Side-chain swaps in a minibinder against ComJ

This site on competence protein J (ComJ) posed a mixed chemical problem. Aromatic rings, a leucine and a proline lay among acidic side chains and polar backbone groups, many of them in loops. A binder had to cover the nonpolar patches without leaving the neighbouring polar groups short of hydrogen-bond partners.

The target sequence was: MKYKLNFFTQYHQFYLLDKDARQTNEALGNFWTDQAFADKLAVENGFLGIGVENDEGIVNCEISILDSRNLNLNFEQFDHVVEASIKIKSGIAQIQDCPNSSIELEFQLEPNDYRVRVYSINLKTAYDENPRDFYQIEIWKEKFSERNVLKRFLG

The starting design, an 89-residue minibinder, was: MTKRDKKAKAKQQLFGLLAMLGASDEAKEKADEVLEDFLDDVDDDDDDVDYNVEPIPQPDGTVLIILWAMRKDGTIASARPYILPRNEQ

Folding the sequences together gives this model.
Amino acid sequence: MKYKLNFFTQYHQFYLLDKDARQTNEALGNFWTDQAFADKLAVENGFLGIGVENDEGIVNCEISILDSRNLNLNFEQFDHVVEASIKIKSGIAQIQDCPNSSIELEFQLEPNDYRVRVYSINLKTAYDENPRDFYQIEIWKEKFSERNVLKRFLG
Amino acid sequence: MTKRDKKAKAKQQLFGLLAMLGASDEAKEKADEVLEDFLDDVDDDDDDVDYNVEPIPQPDGTVLIILWAMRKDGTIASARPYILPRNEQ
């Protein structure tokens, strides 16, 4: 299953979250850490922040729900590739913008642990007059593991 | 890290925090004003400043968020408080 999205977001981010993800004071210092900023993906319980190189504007992204991990490790066409885990408890996942938290996509995901891989493309254009940065997201069931950068953007 | 990258990080940190805490649209508009003023406090020529966003939960359920900037010599270039109201439901 594949979703194509085109939506406005601000402040270098948008979110993938479990619909029932709850806020806690324990998360206050642990979301967009220095390392999460460098890795372009922030991780909290049921809540991922996806780094957008452009400060604000229209995000073009694709979301693919896969049966299993994509084994293709040829990242030549991508600038940055990072993955992390999210736990889905409600059976419903959402894409939300920043700052308004508008629901840009809502879809069913069986309650489980999922791996999320984010591919970022054309990041050098993000501050151009006509930015062409693009984000591909793959989601599949997998045991929970820490954030892992598979290819790092070097500017 | 470039000055632009440092500002991008501060923007991400503040608004990621507000998103996780379920801040109202009004609170987010106020936060944007405070952030804009905070980033403007620091001289454009001062490339050696680090920006920080520090949340401090309060006993009354508000969150005090301190935006502060530090020079390489350890002095504070700017500091601004922002109080995120409780979500009253």
């Amino acid at each position: 299953m594949k979703y194509k999205l085109n939506f406005f977001t601000q402040y270098h981010q948008f979110y993938l979250l479990d619909k029932d993800a709850r806020q806690t004071n324990e998360a206050l210092g642990n979301f967009w850490t220095d390392q999460a900023f460098a890795d372009k993906l922030a991780v909290e319980n049921g809540f991922l922040g996806i780094g957008v190189e452009n400060d604000e504007g229209i995000v073009n992204c694709e979301i693919s729900i896969l049966d299993s991990r994509n084994l293709n490790l040829n990242f030549e066409q991508f600038d940055h590739v990072v993955e992390a885990s999210i736990k889905i408890k409600s059976g419903i996942a959402q894409i939300q913008d920043c700052p308004n938290s508008s629901i840009e996509l809502e879809f069913q995901l069986e309650p489980n642990d999922y791996r999320v891989r984010v591919y970022s493309i054309n990041l050098k254009t993000a501050y151009d007059e006509n930015p062409r940065d693009f984000y591909q997201i793959e989601i599949w069931k997998e045991k929970f593991s820490e954030r892992n950068v598979l290819k790092r953007f070097l500017g | 890290m470039t000055k632009r990258d440092k500002k991008a990080k501060a923007k991400q940190q503040l608004f990621g925090l507000l998103a996780m805490l379920g801040a109202s649209d009004e609170a987010k508009e106020k936060a944007d004003e405070v952030l804009e003023d905070f980033l403007d406090d620091v001289d454009d020529d001062d490339d050696d400043v680090d920006y920080n966003v520090e949340p401090i939960p309060q006993p009354d359920g508000t969150v005090l968020i301190i935006l502060w900037a530090m020079r390489k010599d350890g002095t504070i270039a700017s500091a601004r408080p922002y109080i995120l109201p409780r979500n009253e439901q």

All structures and outcomes described here came from computation, and none was measured experimentally.

In the starting model, the binder's first helix supplied most of the interface, lying against target residues that included Y11, H12, Y15, F31, W32 and F37. Its second helix reached target Y11, P99 and S101, and its first strand rested on target L28. Each trial was made on the working design, meaning the best so far, and was compared with it. Swaps were carried forward only where stated.

The first trial, K28R in the second helix, was predicted to be neutral. The lysine had hydrogen-bonded to target S101 and the backbone of target P99. Arginine kept both bonds and also reached the backbone of target N100, but the extra contact brought no evident advantage.

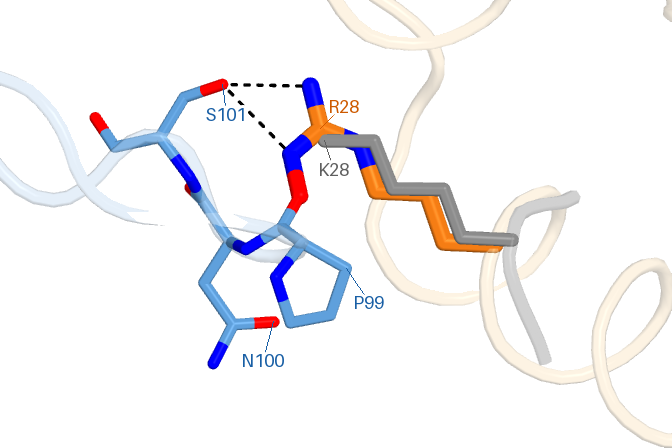
The K28R swap is shown near target P99, N100 and S101, with the old side chain in gray, the new one in orange and target residues in blue. These views use one predicted model apiece and draw its polar contacts as dashes; the text follows the consensus of the predictions, so the two can differ.

A19S, in the first helix, was predicted to be beneficial. Alanine had simply rested against target Y15, whereas serine kept that contact and added a hydrogen bond to it. A small hydroxyl group probably suited the polar end of the tyrosine. Binder Q13 also gained contact with target F37, while binder M1, R4 and A8 lost their steady contacts. S19 entered the working design.

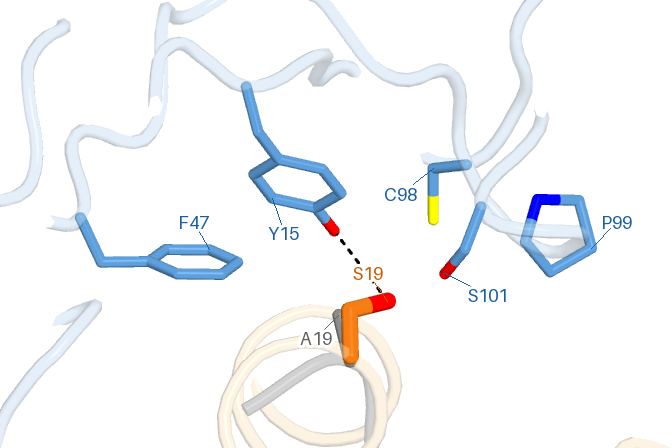
The A19S swap is shown with target Y15, F47, C98, P99 and S101.

Combining K9E and F15Y, both in the first helix, gave a poorer predicted binder. Glutamate still touched target F37, but it replaced the lysine's salt bridge to target D34 with a like charge. Tyrosine met target Y11, C98 and P99, as phenylalanine had. Either charge repulsion or a hydroxyl in a largely nonpolar patch could have been responsible.

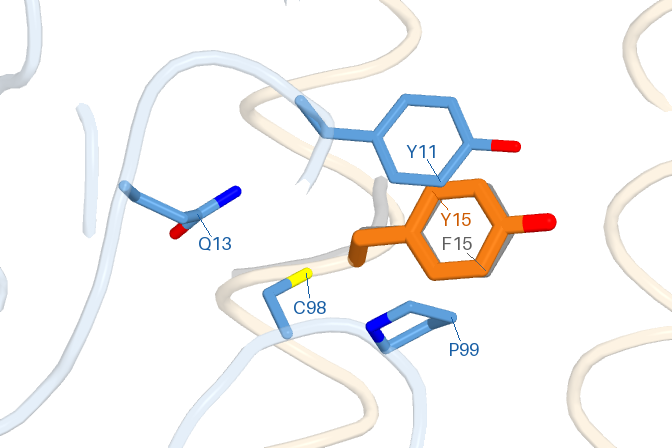
The F15Y swap is shown with target Y11, Q13, C98 and P99.

With A8L and Q12Y in the same helix, predicted affinity fell sharply. Alanine had only grazed target H12, and leucine found no lasting partner. Glutamine had fitted against target H12, W32 and F37, while tyrosine exchanged the W32 contact for one with target Y11. The ring may have fitted poorly there, though this trial did not separate the two swaps.

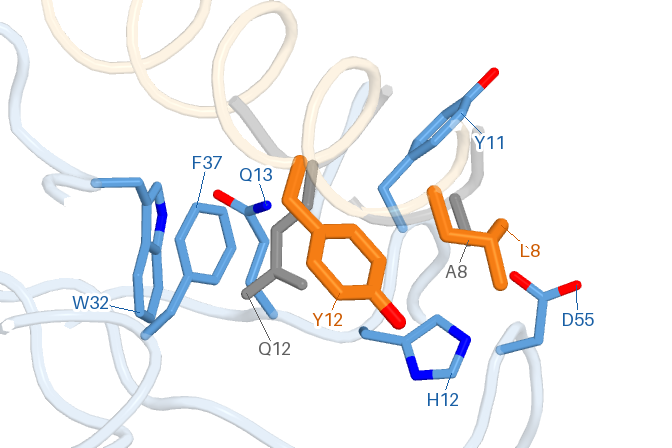
The Q12Y and A8L swaps are shown with target Y11, H12, Q13, W32, F37 and D55.

G16A was expected to reduce affinity. This first-helix glycine had lain close to target Q13, Y15, F31 and W32, hardly touching them. The added methyl group met target F31, the binder shifted, and binder F15 lost contact with target C98 and P99. This suggested that even a small side chain obstructed the close approach of the helix.

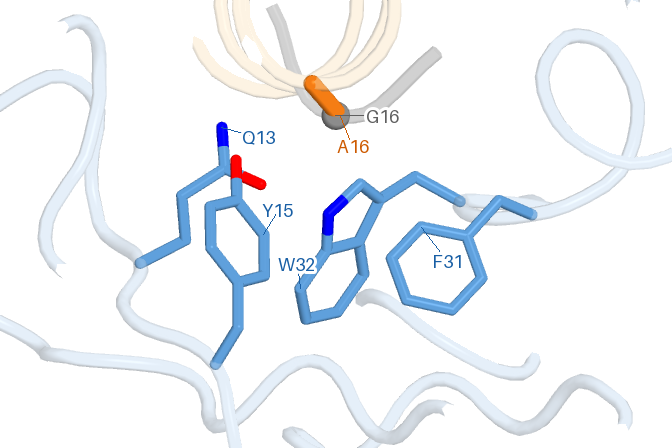
The G16A swap is shown with target Q13, Y15, F31 and W32.

I56L, in the first strand, left predicted affinity about the same. Neither isomer made a persistent contact with ComJ, so moving the branch of the side chain presumably mattered little to the interface.

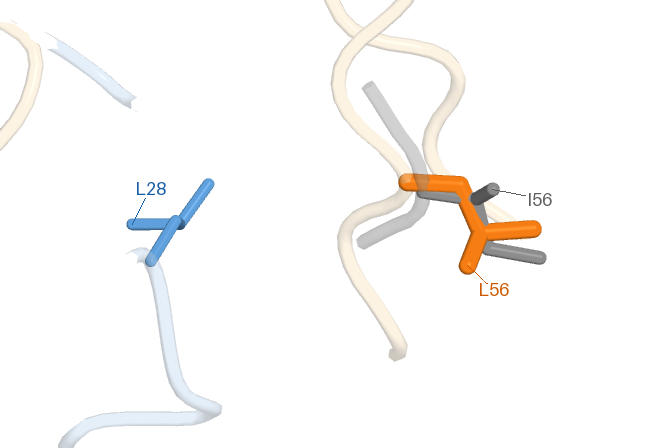
The I56L swap is shown with target L28.

K9Y was predicted to be neutral. Tyrosine stayed against target F37 but gave up the salt bridge to target D34. Elsewhere, binder Q13, V53 and V63 gained contacts with target W32, N30 and L28 respectively, and binder F15 lost target C98. The salt bridge thus seemed dispensable, at least alongside these adjustments.

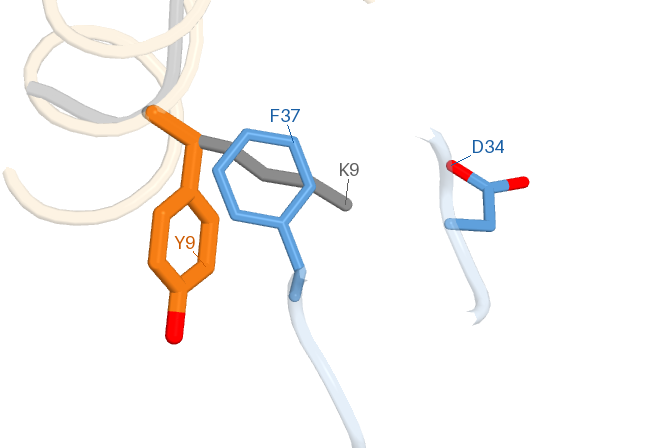
The K9Y swap is shown with target D34 and F37.

The pairing of F15L and G16T was predicted to be strongly deleterious. Phenylalanine had covered target Y11, C98 and P99, but the altered binder could not be placed reliably, so its contacts were unknown. Crowding by the branched threonine would have been consistent with G16A, although the leucine may also have contributed.

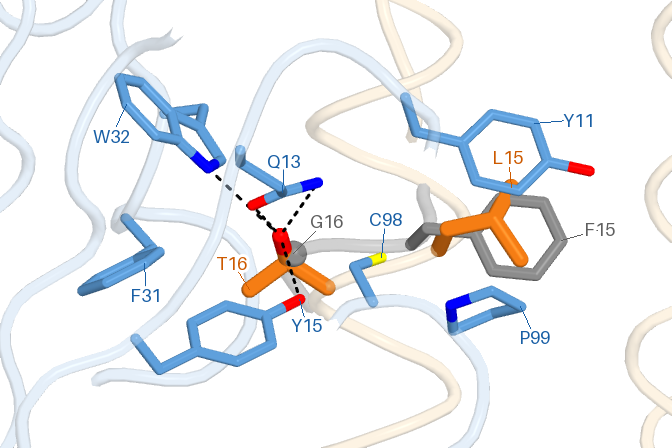
The F15L and G16T swaps are shown with target Y11, Y15, F31, W32, C98 and P99.

Together, Q12L and K28G were expected neither to help nor to hurt. Leucine kept the glutamine's contacts with target H12, W32 and F37 and its backbone hydrogen bond to target Q13. Glycine lost the lysine's bonds to target P99 and S101, while binder M1, R4 and A8 regained contacts. Neither original side chain appeared essential, though a gain from one swap could have hidden a loss from the other.

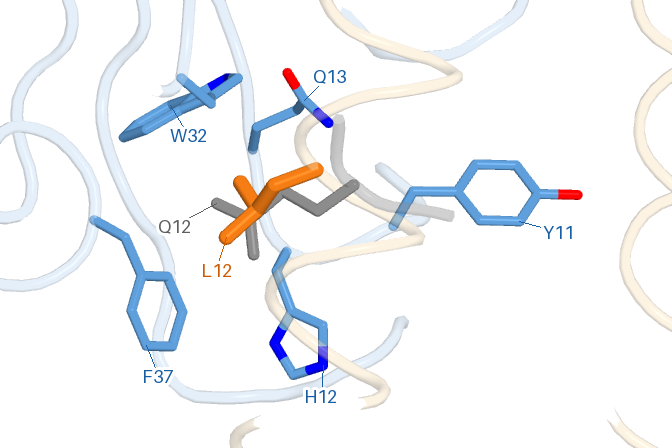
The Q12L swap is shown with target Y11, H12, Q13, W32 and F37.

A8T with D32N made little difference to predicted affinity. Threonine only brushed target H12 and D55, much as alanine had brushed H12. In the second helix, aspartate and asparagine both made marginal contact with target Y11. Both positions seemed peripheral in this working design.

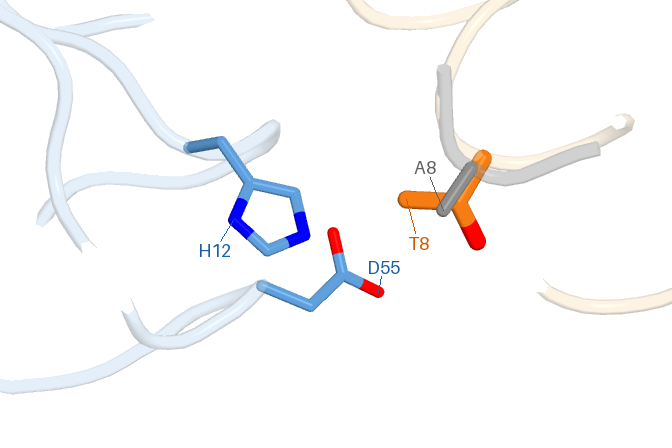
The A8T swap is shown with target H12 and D55.

F15K with V63I produced a much poorer predicted binder. Lysine occupied the phenylalanine's place against target Y11, C98 and P99. In the second strand, isoleucine reached target L28, which valine had not steadily touched. The likelier cause was the cost of stripping water from a charged group in a nonpolar patch, but neither swap was tested alone.

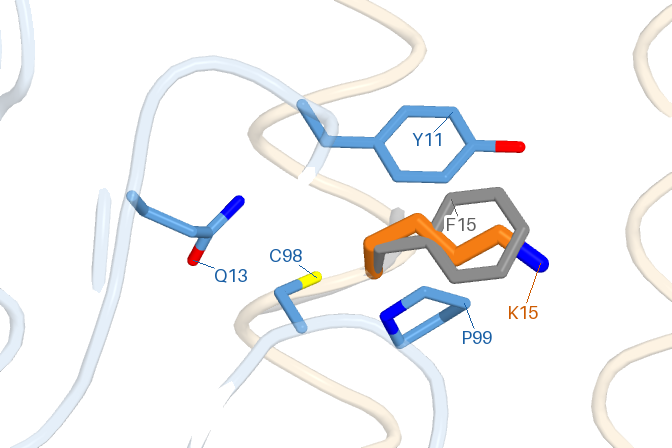
The F15K swap is shown with target Y11, Q13, C98 and P99.

With K9R and F15I, predicted affinity rose. Arginine preserved the salt bridge to target D34 and the contact with target F37, and isoleucine covered target Y11, C98 and P99 as phenylalanine had. Nearby, binder Q12 gained contact with target Y11, binder Q13 settled against target W32, and binder D32 hydrogen-bonded to target Y11. A more compact hydrophobic side chain may have let its neighbours sit closer, but the credit belonged to the pair. Both swaps joined S19 in the working design.

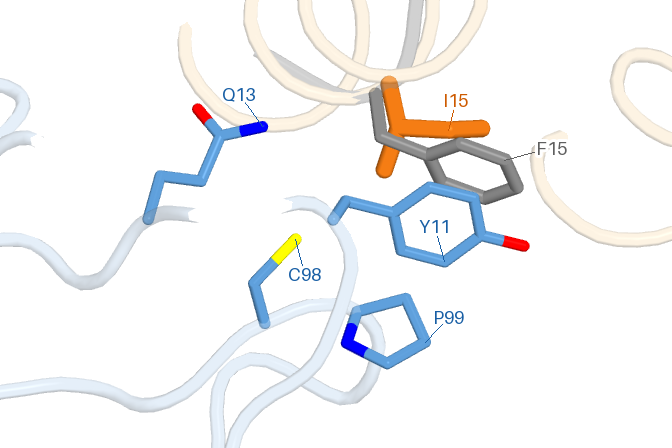
The F15I swap is shown with target Y11, Q13, C98 and P99.

Q13E, in the binder's first helix, was expected to hurt. Glutamate still lay against target W32 and F37 but lost the hydrogen bond to the W32 backbone. The backbone bond from binder V53 to target N30 also disappeared. Glutamine's amide can donate a hydrogen bond and a carboxylate cannot, which plausibly explained the difference between two residues of similar shape.

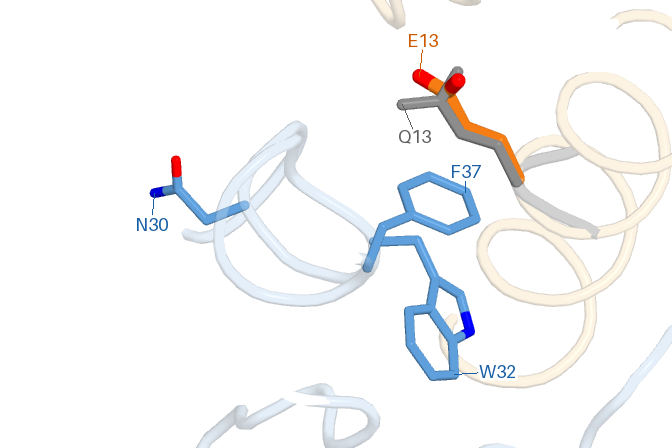
The Q13E swap is shown with target N30, W32 and F37.

Q13F and S19I together were expected to reduce affinity greatly. Phenylalanine kept contact with target W32 and F37, and isoleucine extended from target Y15 to C98 and P99, but the hydrogen bonds to the target's W32 backbone and Y15 were both gone. Binder R9 also lost its salt bridge, and binder D32 and V53 each lost a contact. Added nonpolar bulk apparently could not replace the polar interactions.

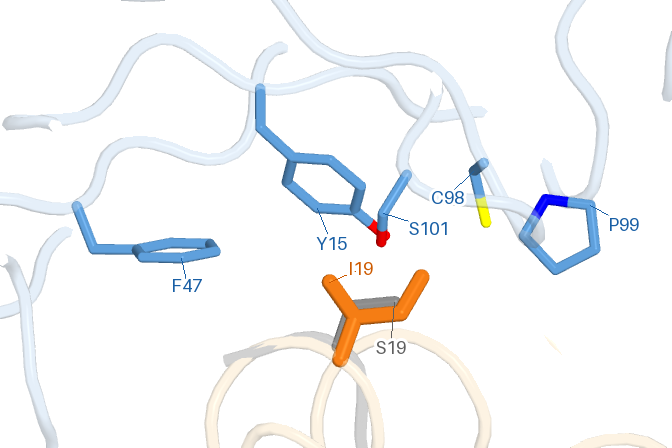
The S19I swap is shown with target Y15, F47, C98, P99 and S101.

V53I, in the first strand, was predicted to be neutral. This position bonded to target N30 through its backbone, which isoleucine did as readily as valine. Binder P55 lost contact with the same asparagine at no evident cost.

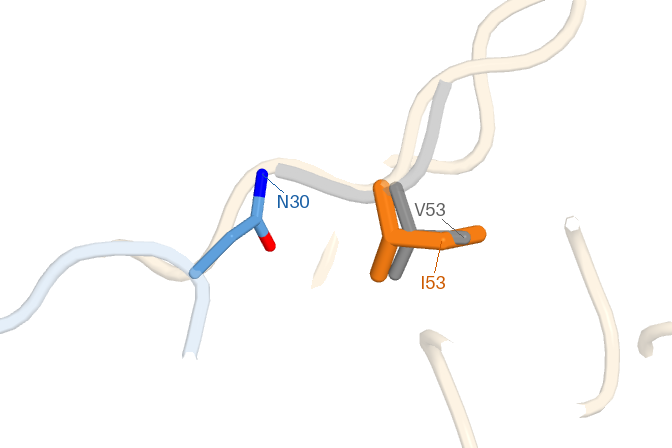
The V53I swap is shown with target N30.

After M1L, predicted affinity was essentially unchanged. Neither methionine nor leucine, in the loop at the binder's N terminus, held a steady contact with the target.

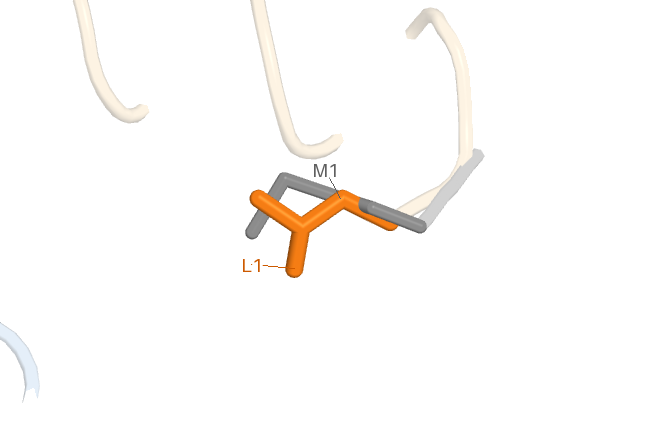
The M1L swap is shown with no target residue close enough to be drawn.

M20I, in the first helix, gave a comparable predicted binder. Like methionine, isoleucine lay against target Q23, F31, E44 and F47, and a hydrogen bond formed between its backbone and that of Q23. This patch seemed to accept either hydrophobic shape.

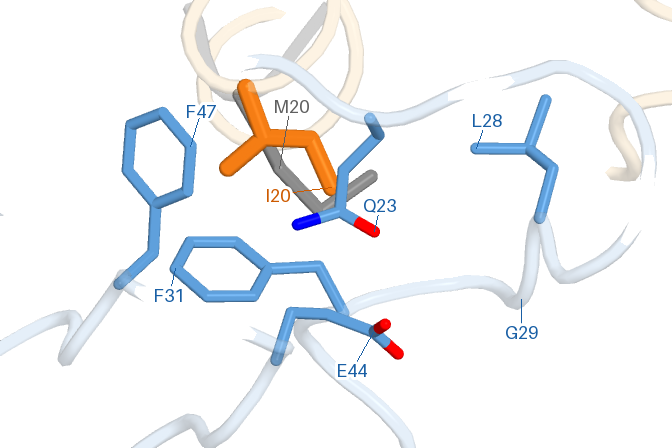
The M20I swap is shown with target Q23, L28, G29, F31, E44 and F47.

Q12Y on its own was predicted to be deleterious. Tyrosine retained target Y11, H12 and F37 but lost the contact with target W32 and the hydrogen bond to the target H12 backbone. Binder K11 and D32 also parted from target Y11. Leucine, which cannot form a side-chain hydrogen bond, had been tolerated alongside K28G and had kept the W32 contact, so the ring's bulk was a likelier cause than the missing bond.

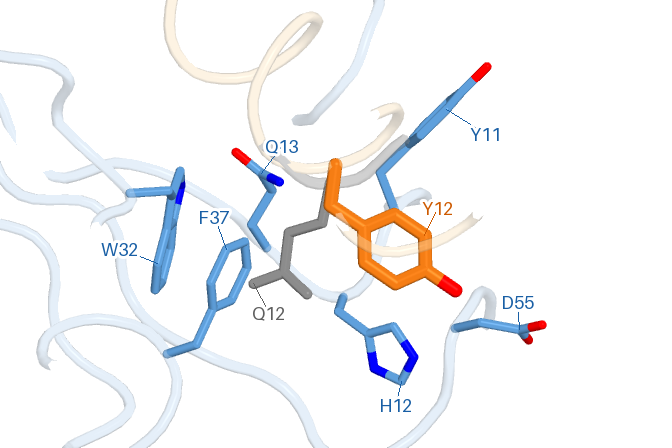
The Q12Y swap is shown with target Y11, H12, Q13, W32, F37 and D55.

The best design overall carried K9R, F15I and A19S. It was a far better predicted binder than the starting design, and its interface was modelled with confidence.

Its sequence was: MTKRDKKARAKQQLIGLLSMLGASDEAKEKADEVLEDFLDDVDDDDDDVDYNVEPIPQPDGTVLIILWAMRKDGTIASARPYILPRNEQ

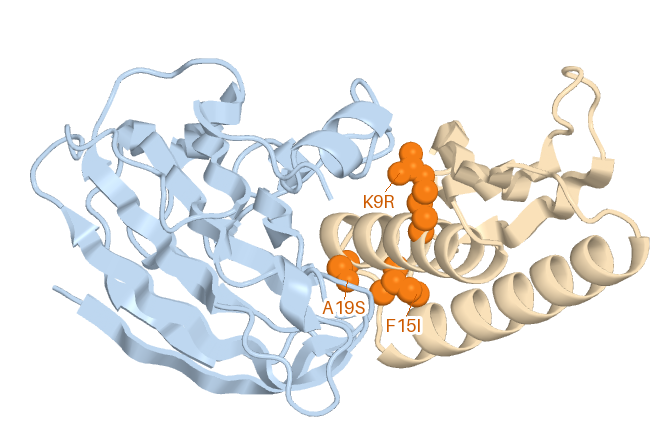
The whole final complex is shown with the target in pale blue, the binder in pale orange and the side chains that differ from the start as orange spheres.

Against ComJ, the predictions favored a closely seated first helix, with binder positions 12, 13, 15, 16, 19 and 20 at the heart of the interface. They favored glutamine at 13 to bond with the target W32 backbone, glycine at 16 to leave room near target F31, and serine at 19 to bond with target Y15. Position 15 suited a nonpolar side chain against target Y11, C98 and P99, and did best as isoleucine paired with arginine at 9, beside target D34 and F37. Position 12 accepted glutamine or, in one paired trial, leucine, and position 20 accepted methionine or isoleucine. The second helix and the strands added supporting contacts, but no swap there improved the prediction.

The predictions disfavored tyrosine at binder position 12, an acid at 13 and added bulk at 16. On the less certain evidence of paired swaps, they also argued against an acid at 9, a charged or hydroxyl-bearing side chain at 15, and large hydrophobic residues in place of the hydrogen-bonding ones at 13 and 19.